# A minibinder against an acyl-CoA thioesterase

The binder covers an exposed β-strand edge, a neighbouring helix and the surrounding loops of an acyl-CoA thioesterase from Candidatus Rokubacteria bacterium. All structures and binding effects described here are inferred by computation, not observed in experiments.

Target sequence (possibly one domain of the protein): MGGPSRRGTQVPRDHRSDRRLLEGVRLEGGTVAQSPQPRMTADAGMVTHTTTVKVRWGDTDPAGIVFYPRFYEWYDLGTESMFEALGQPWPEMFPREAIVGLPIVESGSTFMAPIRYGDVVSVRSTVAWVKEKTFRMEHEVTIGTTVCARGFEIRAWVARPADAGTSPRATPIPEHISRLLKARGRSDALDRS

Starting binder, 63 residues: MTVAELIAKVLEKSGLDLNKPGIREFKFKDGEFFSGGVSMTDPVIMVIIRKNNELSIELKFEL

Modelled complex:
Amino acid sequence: MGGPSRRGTQVPRDHRSDRRLLEGVRLEGGTVAQSPQPRMTADAGMVTHTTTVKVRWGDTDPAGIVFYPRFYEWYDLGTESMFEALGQPWPEMFPREAIVGLPIVESGSTFMAPIRYGDVVSVRSTVAWVKEKTFRMEHEVTIGTTVCARGFEIRAWVARPADAGTSPRATPIPEHISRLLKARGRSDALDRS
Amino acid sequence: MTVAELIAKVLEKSGLDLNKPGIREFKFKDGEFFSGGVSMTDPVIMVIIRKNNELSIELKFEL
């Protein structure tokens, strides 16, 4: 059975539009007064799930430090693993719920300490809030007691369109899913059996 | 294209020195972006900040 084909094969990146991807570069003068502020609040959180990742050779740059985009793959993994621990593995949930997916509409991360080849990291993923059509995940990447990164994802619930020519749209999260995400407690406790 | 792939493309093409202090903002036009199997053609904004020895990278899409 094929693995996930997240690597859209080799649709080339835009060939001659690369400068459009860099439009608006500004080195100074722009003020983002607030860092991304997703602090995990262990006391106020809903579901919390921890995923362990062993850093592999291919995760690092030539200096032996984890390449920043890898963290976003770890956040994605953490979210998917949480759903699985809640009894909602995505390969079964998506067709059952008739959704296209849970696309990211906003994501960010702050990086405080480097991670190197051979490190074993914990990715603690917490549901920060659930709204009608969207929910927020907050992630904390640690090695022991050291916090290496904090990130977040805001994802939408997107139903499969009835007609093939119709664009997918965000739709309300089903109540039974919303209740799972709002349940208090640690989902990794469900894995101890 | 995943969020991780988009970030990787920006870092590769921009040649930014991520150790230098500063704020960089990237806007994307006329591109196609796919997130979770959904095509999103609205502008994507990415902000990269190096301040006080911390780096942050944030992306936002308009629905």

The binder's fifth strand pairs with the target's strand edge: binder Leu55, Ile57, Leu59 and Phe61 make backbone hydrogen bonds to target Phe111, Ser109, Ser107 and Val105, respectively. Its first helix lies over target Phe67, Pro69, Tyr72 and Glu73.

Each mutant carries several edits to the binder and is compared with the parent, the best design up to that point. Because the edits come together, explanations for any one of them are inferences.

## Strand 5 and the target's strand edge

Ala8Ser + Leu55Met + Glu58Ala + Lys60Gln ranks far worse than the starting design. No reliable pose emerges, so only the old contacts offer clues. Binder Ala8 rests on target Phe67 and Pro69, and Leu55 on target Tyr68 and Phe111. A polar serine and a more flexible methionine may suit these ring surfaces less well.

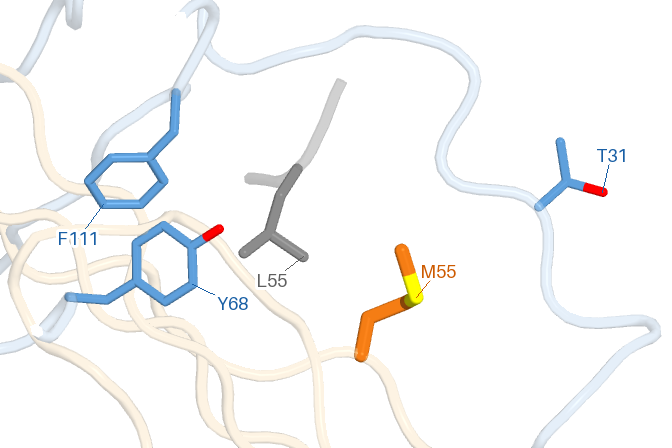
Leu55Met laid onto the parent's pose near target Tyr68 and Phe111, with the old side chain gray, the new one orange and target residues blue. These views use one predicted model apiece and draw its polar contacts as dashes; the description keeps to bonds found in a majority of the models.

Leu55Met + Ile57Leu + Glu58Lys also ranks far worse, again without a dependable pose. In the parent, Ile57 sits against target Tyr72 and Phe111, and leucine gives up the β-branching that favors a strand. Lysine removes a negative charge near target Glu106, but any benefit is hidden. Leu55Met, shared with the previous mutant, is a suspect.

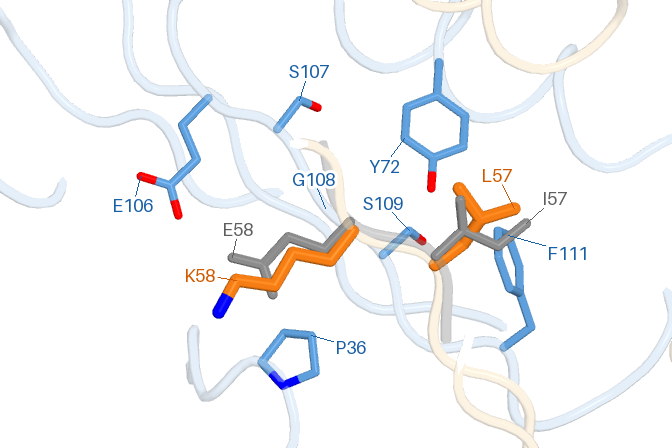
Ile57Leu and Glu58Lys laid onto the parent's pose, with target Tyr72, Glu106 and Phe111.

Asp30Ile + Leu55Ile + Leu59Phe + Leu63Gln is predicted to destabilize the complex greatly. Ile55 keeps leucine's contacts, while positions 30 and 63 have no lasting ones. Phe59 retains its backbone bond and reaches target Tyr72, but the pose shifts and binder Ile57 trades its packing on that ring for target Tyr68. The added phenyl group may be crowding its neighbour out.

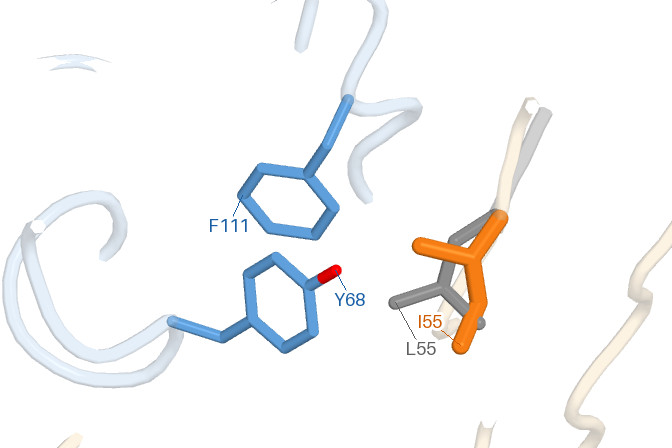
Leu55Ile beside target Tyr68 and Phe111, with the parent laid onto the new pose.

Met1Tyr + Lys29Tyr + Glu54Met + Phe61Asn ranks worse. Position 54 moves from target Thr110 to Met112, and the new tyrosines add little contact. Phe61 both packs against target Val105 and bonds to its backbone, whereas Asn61 only grazes it. Loosening this end of the paired strand is a plausible cost.

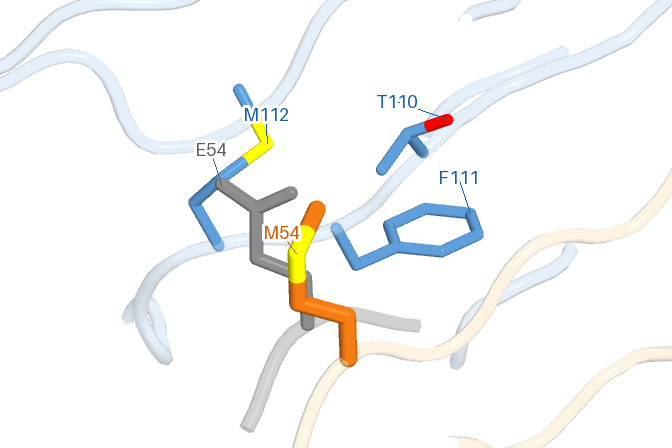
Glu54Met with target Thr110, Phe111 and Met112.

With Glu25Asp + Ser35Tyr + Phe61Trp, the design ranks far worse and cannot be placed with confidence. Binder Ser35 ordinarily tucks against target Pro103 and hydrogen-bonds to the backbone of target Ile104, a short reach that tyrosine is unlikely to reproduce. Tryptophan may also fit poorly beside target Val105.

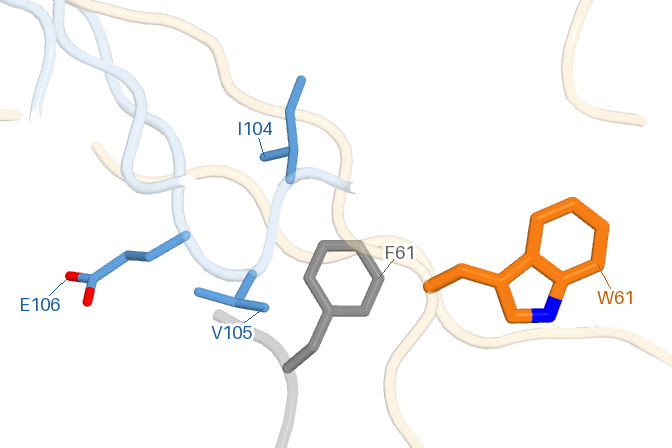
Phe61Trp laid onto the parent's pose, with target Ile104, Val105 and Glu106.

Lys9Glu + Gly31Ile + Glu58Arg is predicted to stabilize the complex and becomes the parent. Arg58 keeps glutamate's packing on target Gly108 and Phe152 without placing a like charge beside target Glu106. That relief may help, although alanine and lysine here did not rescue their mutants. Ile31 also gains a contact with target Gly8, and in the shifted pose binder Leu11 and Glu12 reach target Tyr68 and Phe67, respectively.

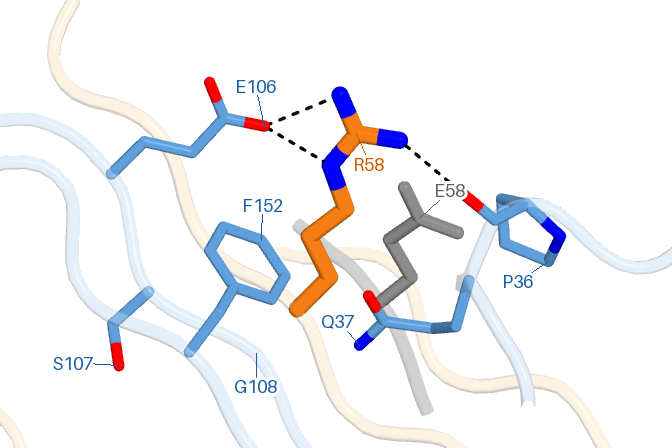
Glu58Arg with target Glu106, Gly108 and Phe152.

## Helix 1 and the target's aromatic patch

Ala8Asn + Leu18Ala + Phe61Leu ranks far worse than this new parent. Asn8 only brushes target Phe67 and Pro69, where alanine sits snugly, and Ala18 no longer reaches target Tyr68. Leu61 loses phenylalanine's backbone bond and most of its packing on target Ile104 and Val105. Thinner hydrophobic contact at all these sites probably adds up.

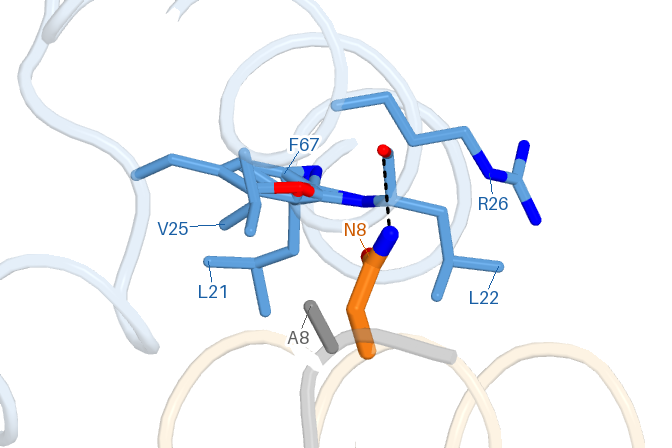
Ala8Asn with target Leu22, Val25 and Phe67, the parent laid onto the new pose.

A large predicted destabilization follows Leu11Phe + Ser35Val + Ile57Trp, which yields no trustworthy pose. In the parent, Leu11 and Ile57 both meet target Tyr68, and Ile57 also lies against target Tyr72 and Phe111. Bulky rings may overfill this shared space. Valine, meanwhile, lacks the hydroxyl that Ser35 offers to the backbone of target Ile104.

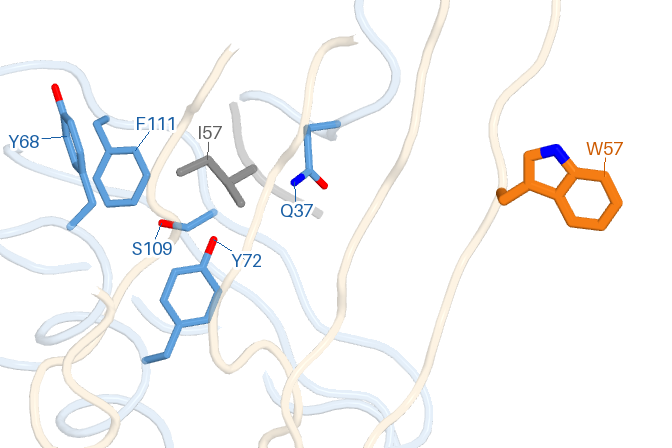
Ile57Trp laid onto the parent's pose among target Tyr68, Tyr72 and Phe111.

## Strand 1 and the target's N-terminal segment

Ile23Thr + Ile49Glu ranks better, and both edits are carried forward. Before, Ile23 skims target Thr31 and Ile49 packs against target Ser35. Afterwards, both positions just graze target Val32, and binder Arg58 leaves target Phe152. The contacts do not explain the gain, though polar side chains may suit these peripheral sites.

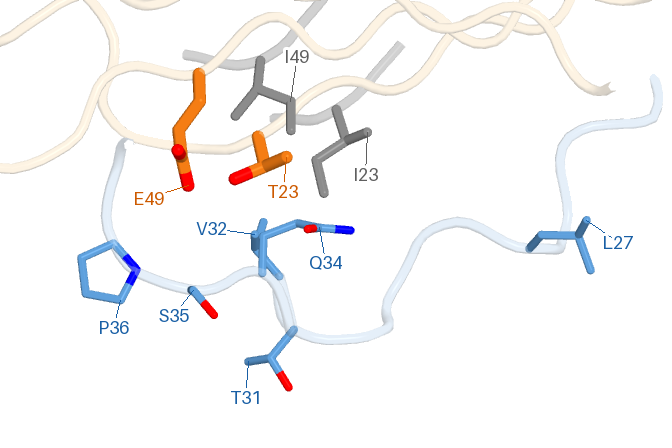
Ile23Thr and Ile49Glu with target Thr31, Val32 and Ser35.

Lys13Glu + Phe28Leu + Arg58Tyr + Lys60Arg ranks worse, despite several new contacts. Tyr58 packs on target Pro36 and Phe152 and hydrogen-bonds to target Glu106, which Arg60 touches as lysine did. Glu13 reaches target Arg16 and Leu22, and position 28 moves from target Arg20 to Leu21. However, binder Leu11 loses target Tyr68, so gains at the rim may come at the expense of the helix.

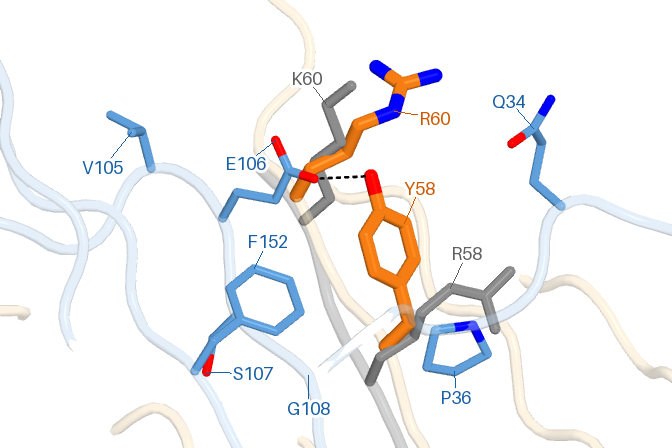
Arg58Tyr and Lys60Arg with target Pro36, Glu106 and Phe152.

Lys13Tyr + Phe28Trp + Leu59Ser is predicted to destabilize the complex severely. Tyr13 finds target Leu22, but Trp28 gives up target Arg20 for a faint touch on that same leucine. Ser59 keeps the backbone bond to target Ser107, yet may weaken the binder's own hydrophobic core. As the pose shifts, binder Leu11, Val38 and Met40 lose target Tyr68, Gly101 and Pro103, respectively.

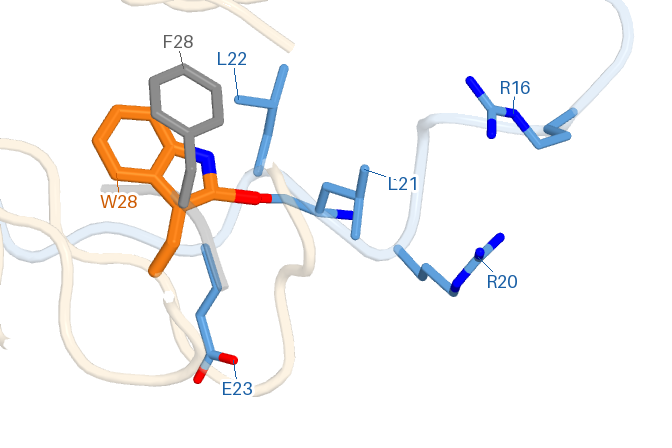
Phe28Trp with target Arg20, Leu21 and Leu22.

The mutant Lys13Tyr + Glu25Tyr + Phe28Gln + Val38Leu ranks worse and adopts a different pose. Val38 in the parent nestles among target Val100, Gly101, Pro103 and Val158, while Leu38 has no stable partner. Positions 25 and 28 also lose touch with the target. With the whole binder repositioned, these losses could be either cause or consequence.

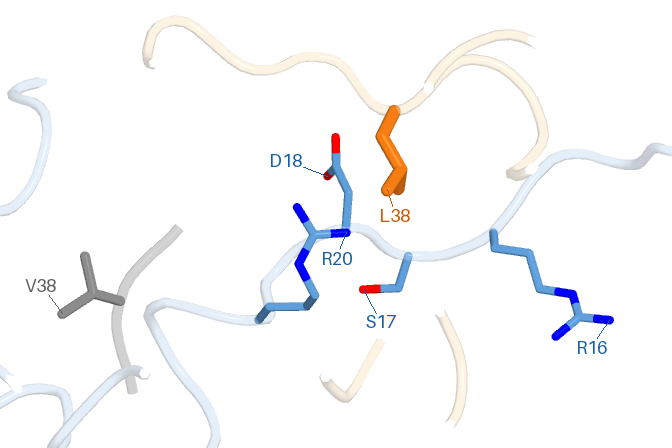
Val38Leu near target Arg16, Asp18 and Arg20, with the parent laid onto the new pose.

## Helix 1 and the sheet around it

Ala8Leu + Phe28Thr + Glu49Ser + Phe61Tyr ranks far worse. Leu8 still meets target Phe67 and Pro69, but binder Leu11 comes away from target Tyr68, perhaps because the longer side chain props up the helix. Tyr61 keeps target Val105 while losing Ile104, and Thr28 and Ser49 make no lasting target contact.

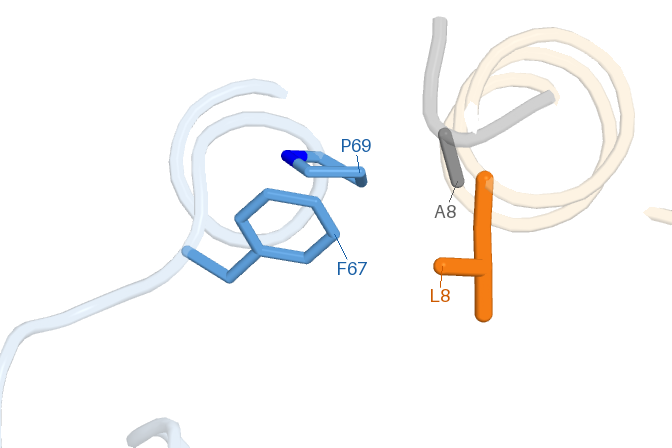
Ala8Leu against target Phe67 and Pro69.

Ile7Leu + Ser56Asn + Leu63Met is predicted to destabilize the complex. Leu7 adds target Tyr68 to isoleucine's contacts with Pro69 and Tyr72. Asn56 replaces serine's packing on target Thr110 with hydrogen bonds to that residue and the backbone of target Ser109. The evident loss is that Met63 only skims target Val105, so the contacts explain little, although asparagine is a poor strand former.

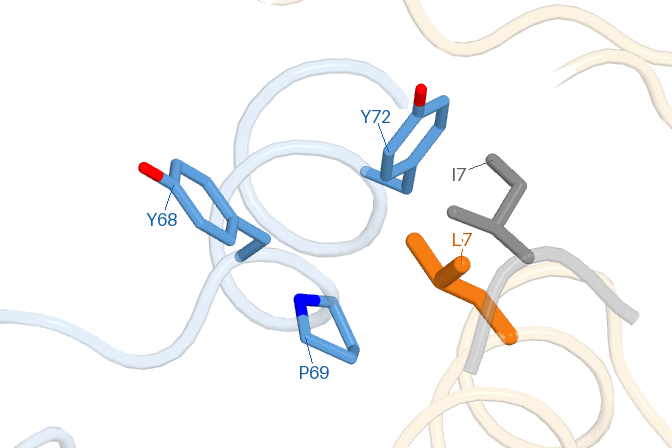
Ile7Leu with target Tyr68, Pro69 and Tyr72.

Glu25Lys + Phe33Ile + Asp42Pro + Ser56Thr ranks better and takes over as the parent. Lys25 packs against target Val25, which glutamate hardly reaches. Thr56 hydrogen-bonds to target Thr110; since asparagine does too, any advantage may lie in threonine's preference for strands. Ile33 and Pro42 stay clear of the target and could act through the fold. Binder Phe28 now rests on target Leu21, and binder Ser35 shifts its packing from target Pro103 to Ile104.

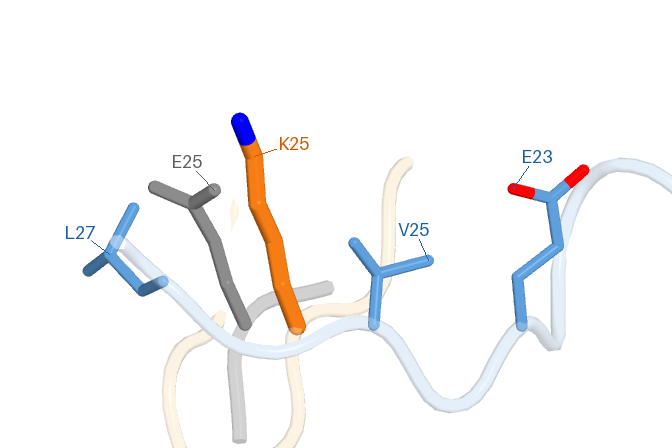
Glu25Lys with target Glu23, Val25 and Leu27.

## The loop leading into the target's strand

Ala8Val + Val38Met ranks about level with the parent, which stays in place. Val8 preserves the contacts with target Phe67 and Pro69. Met38 keeps target Val100 and Pro103 and extends to Gly101 and Val158. Binder Leu11 swaps target Tyr68 for Phe67, and binder Phe26 loses target Leu22, so gains and losses may cancel.

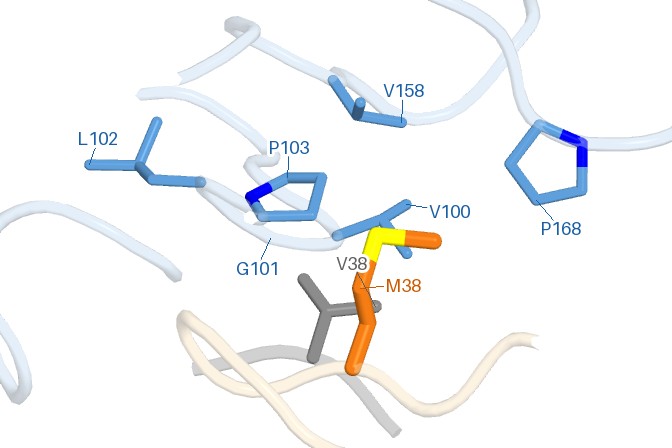
Val38Met with target Val100, Gly101, Pro103 and Val158.

Arg24Leu + Gly36Ser + Val38Trp + Glu54Trp ranks worse. The tryptophans cover more surface, Trp38 adding target Val158 and Pro168 and Trp54 adding target Met112, while Leu24 makes only glancing contact. Ser36 touches target Trp90 and still bonds to the backbone of target Leu102, but glycine's backbone-to-backbone bond is gone. The binder's loop may need glycine's flexibility to make it.

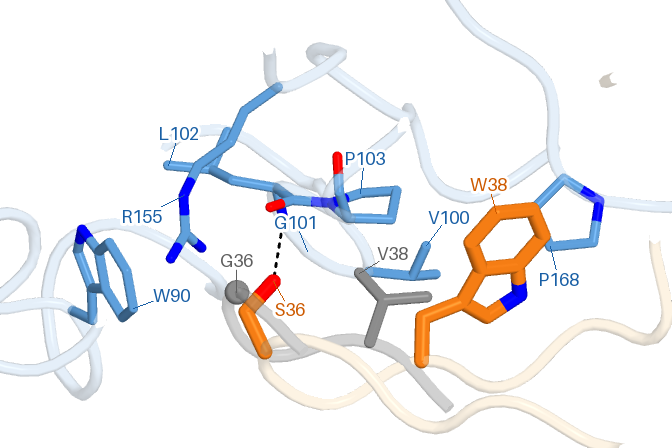
Gly36Ser and Val38Trp with target Trp90, Leu102, Pro103 and Pro168.

Glu5Asp + Lys25Glu + Gly36Asp is predicted to destabilize the complex. Asp36 forms a salt bridge with target Arg160 but forfeits the backbone bond to target Leu102. Asp5 brings a like charge close to target Glu73, and Glu25 lets go of target Val25. Binder Leu11, Phe26 and Phe28 also lose hydrophobic partners, and these costs together seem to outweigh the ion pair.

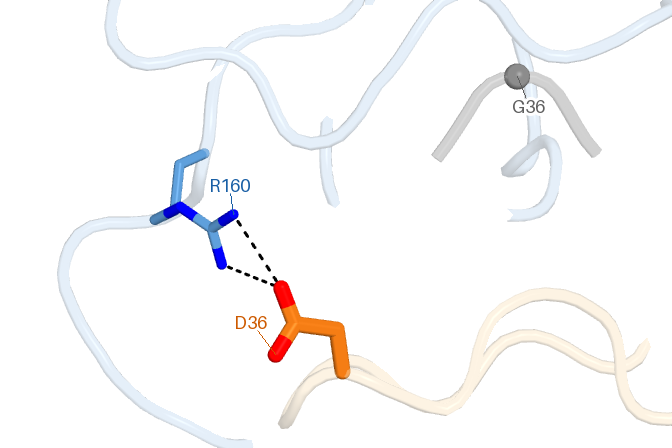
Gly36Asp with target Arg160, the parent laid onto the new pose.

## What the target wants

The best design combines Lys9Glu + Ile23Thr + Glu25Lys + Gly31Ile + Phe33Ile + Asp42Pro + Ile49Glu + Ser56Thr + Glu58Arg. It ranks far better than the start, and its interface is predicted with confidence.

Final binder: MTVAELIAEVLEKSGLDLNKPGTRKFKFKDIEIFSGGVSMTPPVIMVIERKNNELTIRLKFEL

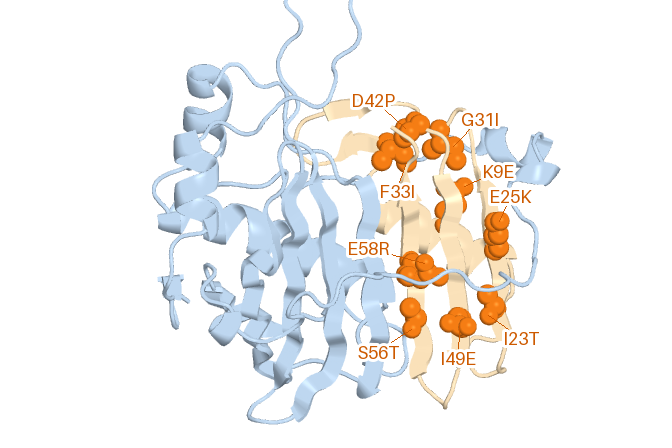
The final complex, with the target pale blue, the binder pale orange and side chains that differ from the start as orange spheres.

The predictions favor a binder strand paired along target Val105 to Phe111, with its original hydrophobic side chains intact. Binder Leu55 and Ile57 meet target Tyr68, Tyr72 and Phe111, Leu59 continues the pairing, and Phe61 covers target Ile104 and Val105. Between them, the preferred combination has threonine at 56 for target Thr110, with arginine at 58 and lysine at 60 near acidic target Glu106.

Over target Phe67, Tyr68 and Pro69, the models favor compact aliphatic residues: binder Ile7, Leu11 and Leu18, with alanine at 8, where valine appears tolerated. Binder Ser35 and Gly36 supply hydrogen bonds to the backbone of target Ile104 and Leu102, and valine or methionine at 38 covers target Val100 and Pro103. Binder Lys25, Phe26 and Phe28 lie against target Val25, Leu22 and Leu21, while peripheral positions 23 and 49 can be polar.

The predictions argue against large rings at binder positions 11, 57 and 59, polar residues at 8, acids facing target Glu73 or Glu106, and replacing Phe28, Ser35, Gly36 or Phe61. Each warning rests on combined edits. Across them, extra contacts at the rim bring no predicted gain when the backbone bonds or central packing give way.